Client: How does a binder grip a surface where charged glutamates, which prefer water, flank a nonpolar patch of tryptophan and proline? That is the problem posed by this PRC-barrel domain-containing protein from Halobacteriales.

The target sequence is: MPKSITQADEGKPVVDARDDKIGVVAEVEDDTAWIEFNPDTTNEIKSRLGFGDTSGQNTNPIPEEQIDAVGDDKIILKN

The starting minibinder, 79 residues long, is: SLREMRKIRRAAQQVTALRNYIANVIGRSNGSEESKRRFAARHDALMERHLRAVEEGAPLEEFKAIYAEFQEAIRDVQQ

Computed backbone of the complex, before any changes:
């Protein structure tokens, strides 16, 4: 599966490797997806997935290295 | 332009996100002691380069180059 992000991916749910939803793609810019985290996505979950534990920001760019697959209905992260 | 400055700011955020991914997930990869030392030195140099780029207001191309170097370092340590 290609890991290339396009504008068509805006709004897609983002799930971890266990298929648990952690957020949605809020914006795509220059082939990079920016995730808006669910309120329930704790700092522990963010850290496990590789997003870090900084600040109260609810959005973060997703490095392509973190992406396992870009599906028709969702973005799947590697961890 | 305002558009260019926004792109630069976002490129710097992408470098930070990849650094966070490395710190939380990749830095513990299996490898020889020499491979780990080589990765750590390369990572430290890239971190310093990134901080200098932010302080000096480097152009977009520099942040893209730093990001690509982090990507290469990840690929090398995972081999």
């Amino acid at each position: 599966m290609p890991k290339s992000i396009t504008q068509a991916d805006e709004g897609k749910p983002v799930v971890d490797a266990r298929d648990d939803k952690i957020g949605v793609v809020a914006e795509v810019e220059d082939d990079t997806a920016w995730i808006e985290f669910n309120p329930d996505t704790t700092n522990e979950i963010k850290s496990r997935l590789g997003f870090g534990d900084t600040s109260g920001q609810n959005t973060n760019p997703i490095p392509e290295e973190q992406i396992d697959a870009v599906g028709d209905d969702k973005i799947i992260l590697k961890n | 332009s305002l558009r260019e400055m926004r792109k630069i700011r976002r490129a710097a955020q992408q470098v930070t996100a990849l650094r966070n991914y490395i710190a939380n997930v990749i830095g513990r990869s299996n490898g020889s002691e020499e491979s780990k030392r080589r990765f750590a030195a390369r990572h430290d140099a890239l971190m310093e380069r990134h901080l200098r780029a932010v302080e000096e207001g480097a152009p977009l191309e520099e942040f893209k180059a730093i990001y690509a170097e982090f990507q290469e370092a990840i690929r090398d340590v995972q081999q």

Consultant: Every structure and effect on binding here is a computed estimate, with no measurement behind it. The binder's first helix lies across the site, pairing Arg6 and Arg10 with target Glu27 and Glu29, covering target Trp34, Pro61 and Pro63, and reaching target Glu65.

Client: In the first trial, which way does the swap K7Y push binding?

Consultant: Sharply downward, in the prediction. Binder Lys7, on the first helix, has no steady contact, yet the tyrosine variant cannot be placed reliably. Losing a positive charge near target Glu29 and Asp30 may matter, though the contacts don't establish that.

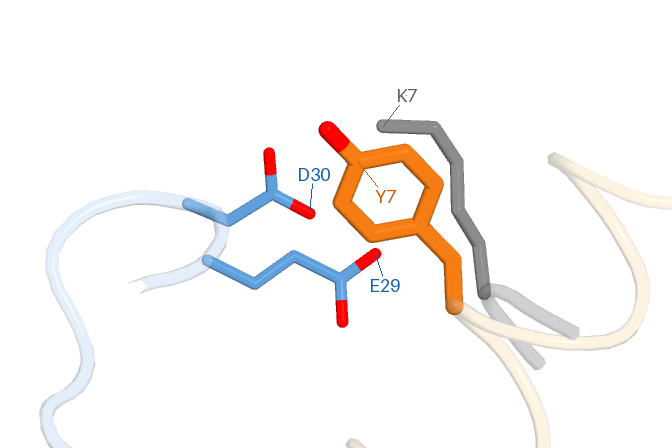
K7Y is overlaid on the earlier pose, with the old side chain gray, the new one orange, and target Glu29 and Asp30 blue. Here and below, any dashes link polar atoms that lie close in one sampled model; some don't hold up in repeat predictions, and the text doesn't count them.

Client: Is the D76E variant a stronger or weaker binder than the current lead?

Consultant: Neither; it is predicted to bind about equally. Neither acidic side chain at this third-helix position steadily touches the target. Binder Gln71 loses its hydrogen bond to target Glu64, apparently at little cost. The starting design stays.

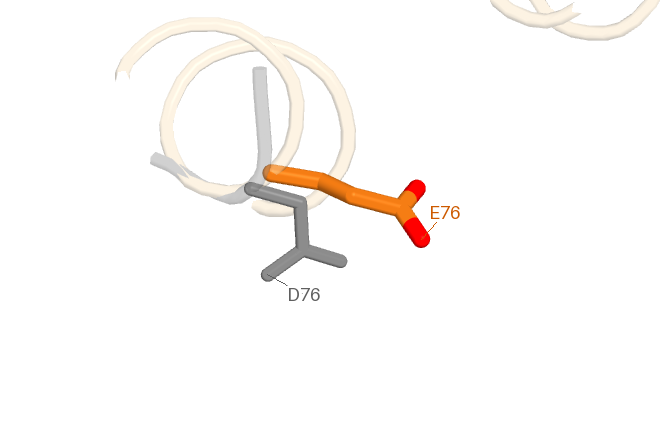
D76E is shown with no target residue close enough to draw.

Client: How would Y21W change the interaction?

Consultant: It is predicted to strengthen it, and this becomes the current lead. Binder Tyr21, on the first helix, shares a backbone hydrogen bond with target Gly50 and rests against Glu65 and Gln66. Tryptophan keeps those contacts, hydrogen-bonds to the target's Glu65 backbone and reaches its Lys78 and Asn79. The larger ring probably covers this edge more fully. Binder Asn24 and Arg28 also gain hydrogen bonds to the target, while Gln71 loses its bond to target Glu64.

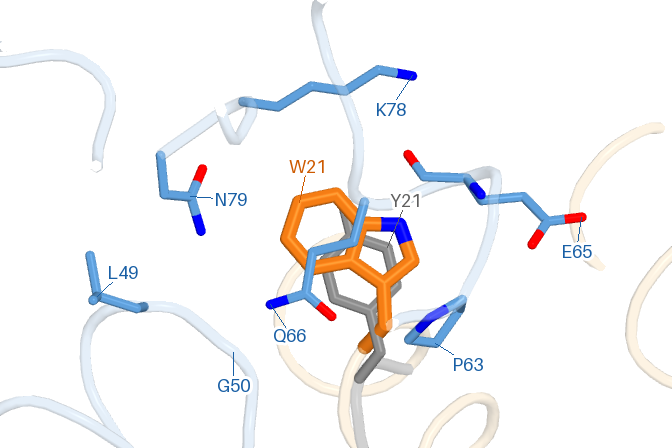
Y21W is shown among target Gly50, Glu65, Gln66, Lys78 and Asn79.

Client: What would you anticipate from Q13F, Q14M and N24Y together?

Consultant: A large decline in predicted binding. Along the first helix, Phe13 and Met14 touch more target residues than the glutamines do. But position 14 loses its hydrogen bond to target Thr32, position 24 its bond to the target's Arg48 backbone, and binder Arg28 its bond to target Asn79. Added nonpolar contact may not repay those losses, though no single swap can be blamed.

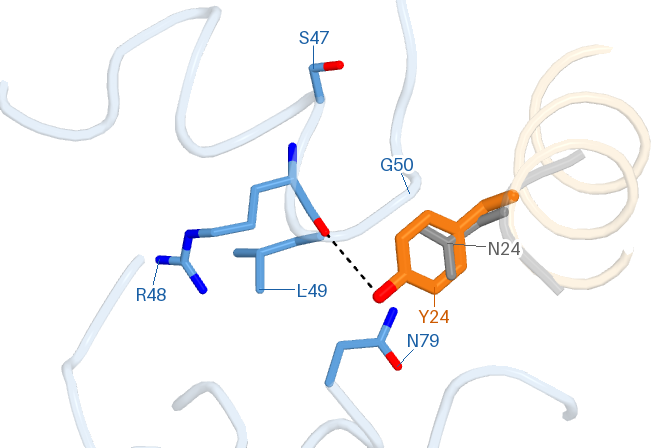
N24Y is shown beside target Arg48, Gly50 and Asn79.

Client: Hypothetically, would Q13M, A17K and L18R make binding worse or better?

Consultant: Far worse, as modelled, with no dependable placement. In the current lead, these first-helix positions cover target Trp34, Pro61 and Pro63. Long, charged side chains plausibly suit the proline rings poorly, but the swaps' effects cannot be separated.

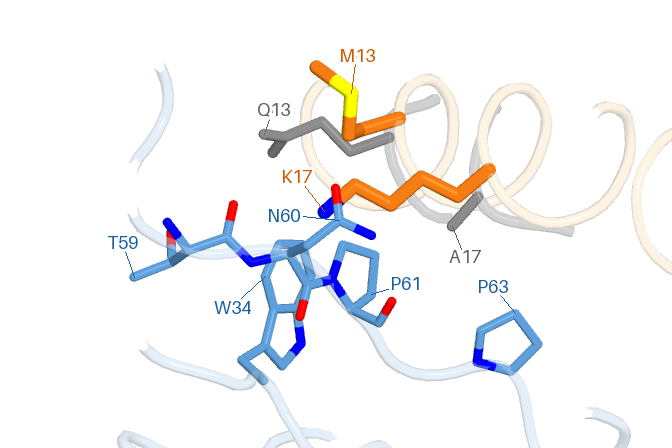
A17K and Q13M are overlaid on the earlier pose near target Trp34, Pro61 and Pro63.

Client: In which direction does N24L push binding?

Consultant: Nowhere much; the prediction stays put, as does the current lead. Binder Asn24 hydrogen-bonds to target Asn79 and the Arg48 backbone, whereas leucine keeps only the contact with target Gly50. Binder Asn20 also loses touch with target Gly52. Those hydrogen bonds may be worth little because water competes for the same partners.

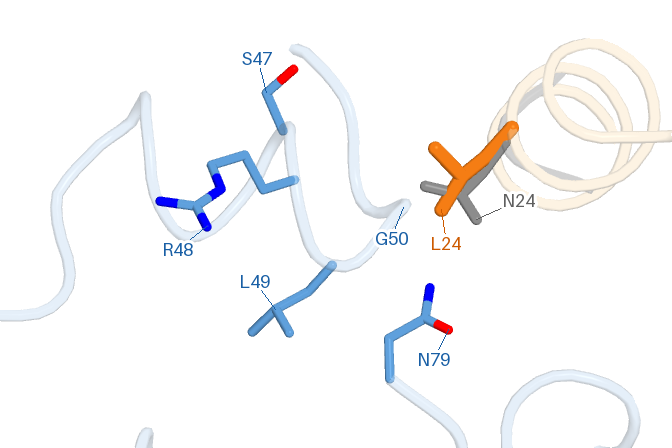
N24L is shown beside target Arg48, Gly50 and Asn79.

Client: Does combining Q14L, I22S and N24L give a stronger binder or a weaker one?

Consultant: A stronger one by prediction, and all three first-helix swaps carry forward. Leu14 gives up glutamine's hydrogen bond to target Thr32 but touches Pro63 as well as Pro61, a sensible match of nonpolar surfaces. Position 22 has no steady contact either way, and Leu24 again just meets target Gly50. Since N24L alone changes little, Q14L is a plausible contributor, but it is not isolated.

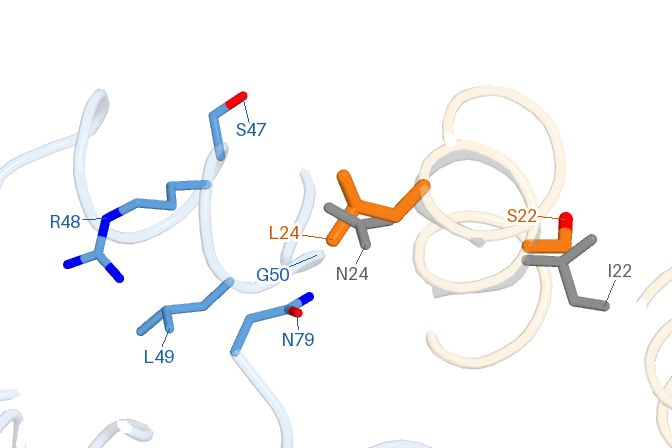
N24L and I22S are shown with target Arg48, Gly50 and Asn79.

Client: How would L18Y alter the interaction?

Consultant: It is expected to weaken it greatly. Like binder Leu18, tyrosine lies against target Pro63 and Glu65, and it adds a hydrogen bond to the Glu64 backbone. Binder Arg75 even gains a salt bridge to target Glu65. However, binder Leu14 loses target Pro63, and binder Gln71 loses its bond to Glu65. The bulkier ring may disturb its neighbours' fit.

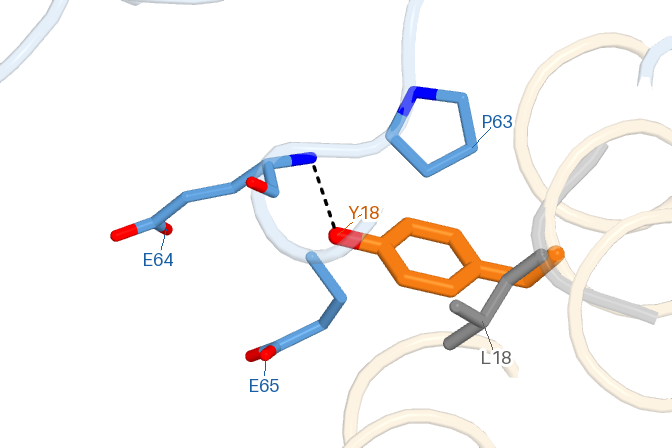
L18Y is shown against target Pro63, Glu64 and Glu65.

Client: What outcome would you expect from R19A?

Consultant: A predicted improvement, so it joins the current lead. Neither arginine nor alanine at this first-helix position has a steady target contact, so direct contacts don't explain it. Elsewhere, binder Gln13 meets target Pro61, and binder Trp21 gains a hydrogen bond to target Asn79 as Arg28 loses its own. The helix may settle a little differently.

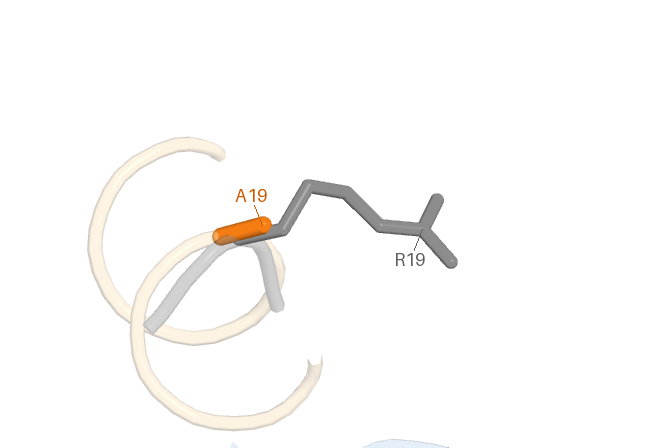
R19A is shown with no target residue within drawing range.

Client: Would Q71Y make the design better or worse at binding?

Consultant: Far worse, computationally. Binder Gln71, on the third helix, hydrogen-bonds to target Glu65, while tyrosine finds no steady partner. The binder shifts, its Arg6 losing salt bridges to target Glu27 and Glu29, and its Trp21 the bond to target Asn79. Glutamine may help set the overall orientation.

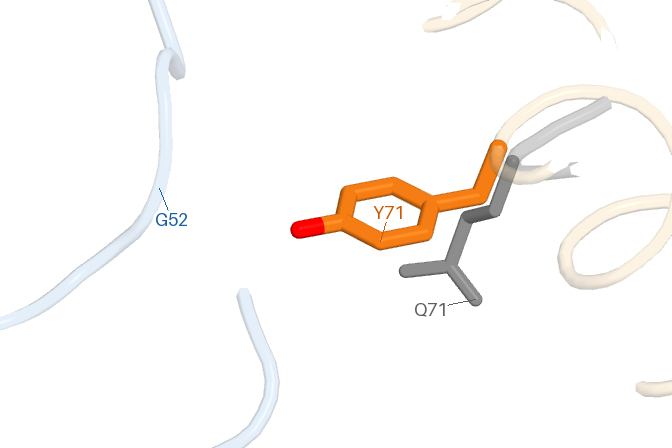
Q71Y is shown near target Gly52, with the old binder overlaid on the new pose.

Client: Which way do R10G, A17I and Y67F move binding?

Consultant: Downward, the predictions say. Gly10 only grazes the target, losing arginine's salt bridges to Glu27 and Glu29. Third-helix Phe67 touches target Pro63 but lacks tyrosine's hydroxyl and its bond to target Glu65. Ile17 extends alanine's Pro63 contact to target Phe51 and Pro61. The polar losses may outweigh the added packing, though each swap's share is unknown.

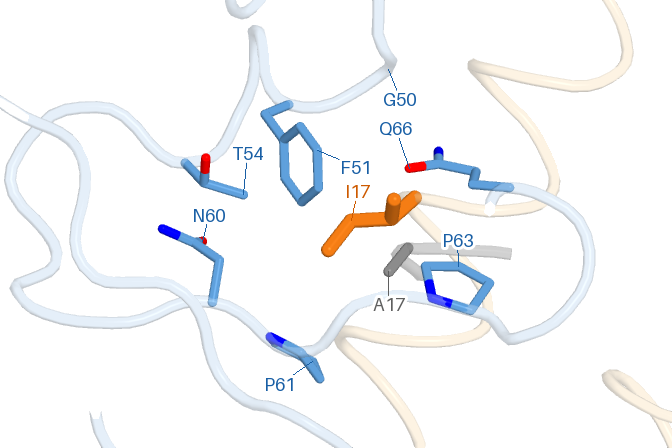
A17I is shown among target Phe51, Pro61 and Pro63.

Client: Is the A17W variant stronger or weaker than the current lead?

Consultant: Much weaker in the prediction, with no trustworthy bound arrangement. Binder Ala17 sits against target Pro63, where there is probably too little room for tryptophan. The lysine and isoleucine variants fit that reading, although both include other swaps.

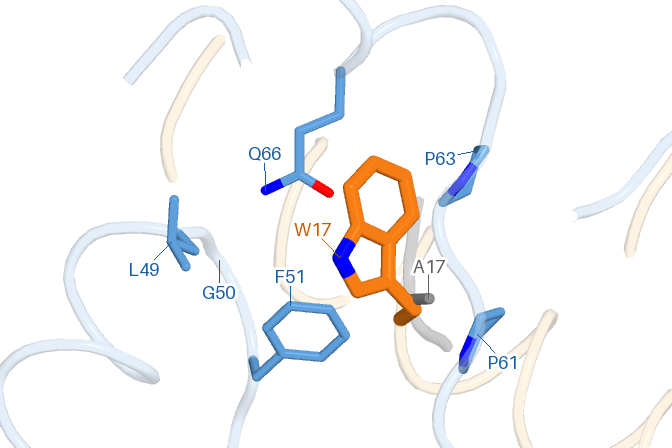
A17W is shown with target Phe51, Pro61, Pro63 and Gln66.

Client: How would R10K affect the interaction?

Consultant: It likely wouldn't change it, going by the predictions, and the current lead keeps arginine. Binder Lys10 preserves the salt bridges to target Glu27 and Glu29 and the contact with Trp34. A positive charge on a long, flexible stem seems to be what counts.

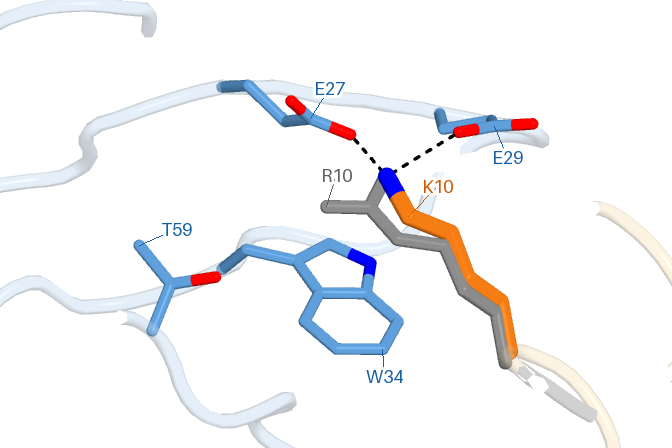
R10K is shown beside target Glu27, Glu29 and Trp34.

Client: And what would you anticipate from R10F?

Consultant: A steep decline in expected binding, with no convincing way to seat the binder. Phenylalanine cannot replace the salt bridges from binder Arg10 to target Glu27 and Glu29. Alongside the lysine and glycine variants, this suggests that charge matters here.

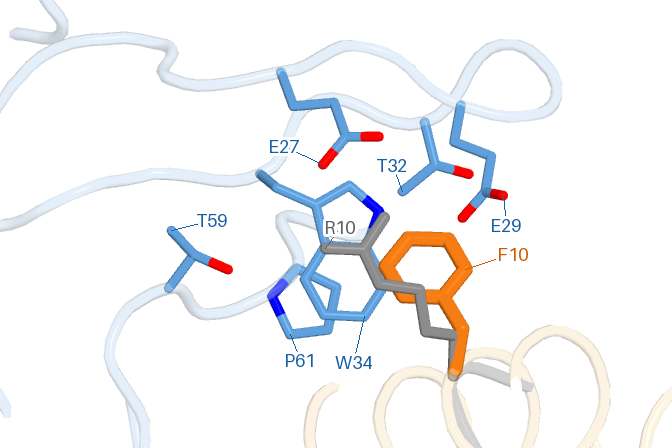
R10F is overlaid on the earlier pose near target Glu27, Glu29 and Trp34.

Client: Would L14P, L18I and M47W leave binding worse or better?

Consultant: Far worse as computed, and the binder's placement becomes uncertain. Binder Leu14 covers target Pro61 and Pro63, and Leu18 meets Pro63 and Glu65; second-helix Met47 has no steady contact. Proline may disrupt the first helix, but the other swaps could contribute.

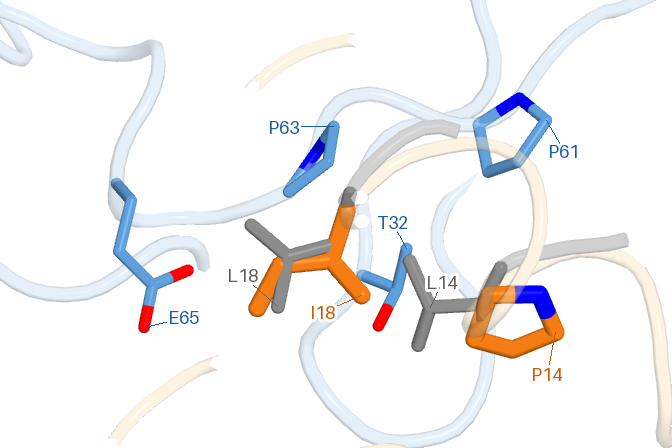
L14P and L18I are overlaid on the earlier pose near target Pro61, Pro63 and Glu65.

Client: Where do Q13Y, L14G and L18I push binding?

Consultant: A long way down in the prediction, leaving no reliable complex. Binder Gln13 touches target Trp34 and Pro61 and hydrogen-bonds to Gln57, while the leucines cover the target prolines. Glycine removes a side chain and tends to loosen helices, a possible cause that this trial doesn't isolate.

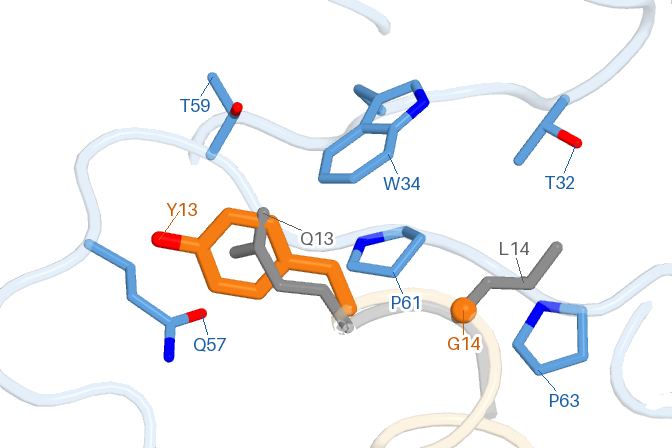
Q13Y and L14G are overlaid on the earlier pose near target Trp34, Gln57, Pro61 and Pro63.

Client: Which design comes out best overall?

Consultant: The one carrying Y21W, Q14L, I22S, N24L and R19A. It is predicted to bind far better than the start, with a confidently modelled interface.

Its sequence is: SLREMRKIRRAAQLVTALANWSALVIGRSNGSEESKRRFAARHDALMERHLRAVEEGAPLEEFKAIYAEFQEAIRDVQQ

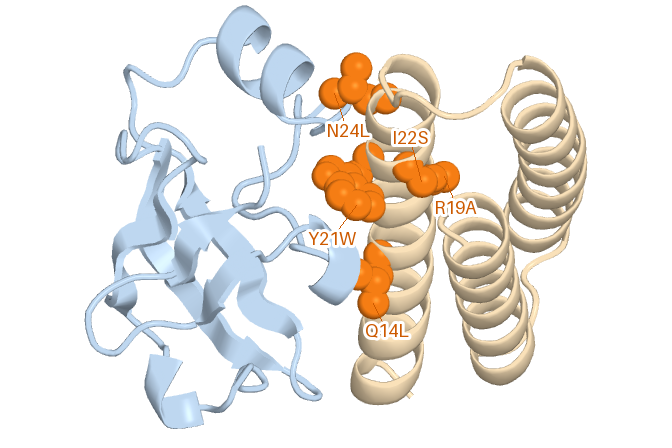
The final complex is shown with the target pale blue, the binder pale orange, and side chains that differ from the start as orange spheres.

Client: So what does this target want from a binder?

Consultant: The predictions favor a helix with positive charge at one end: Arg6 and either arginine or lysine at 10 facing target Glu27 and Glu29, and Lys7 pairing with target Asp30 in the final model. In the middle, they favor Gln13 against target Trp34 and Gln57, with nonpolar Leu14, small Ala17 and Leu18 over the target prolines. Farther along, they favor Trp21's broad ring against target Glu65 and Gln66, with third-helix Tyr67 and Gln71 donating hydrogen bonds to Glu65. Away from direct contact, they prefer alanine to arginine at 19.

They disfavor the aromatic swaps tried at binder positions 7, 10, 17, 18 and 71. Less certainly, since those swaps come in groups, they also argue against charges over the target prolines, and against proline or glycine within the binding helix.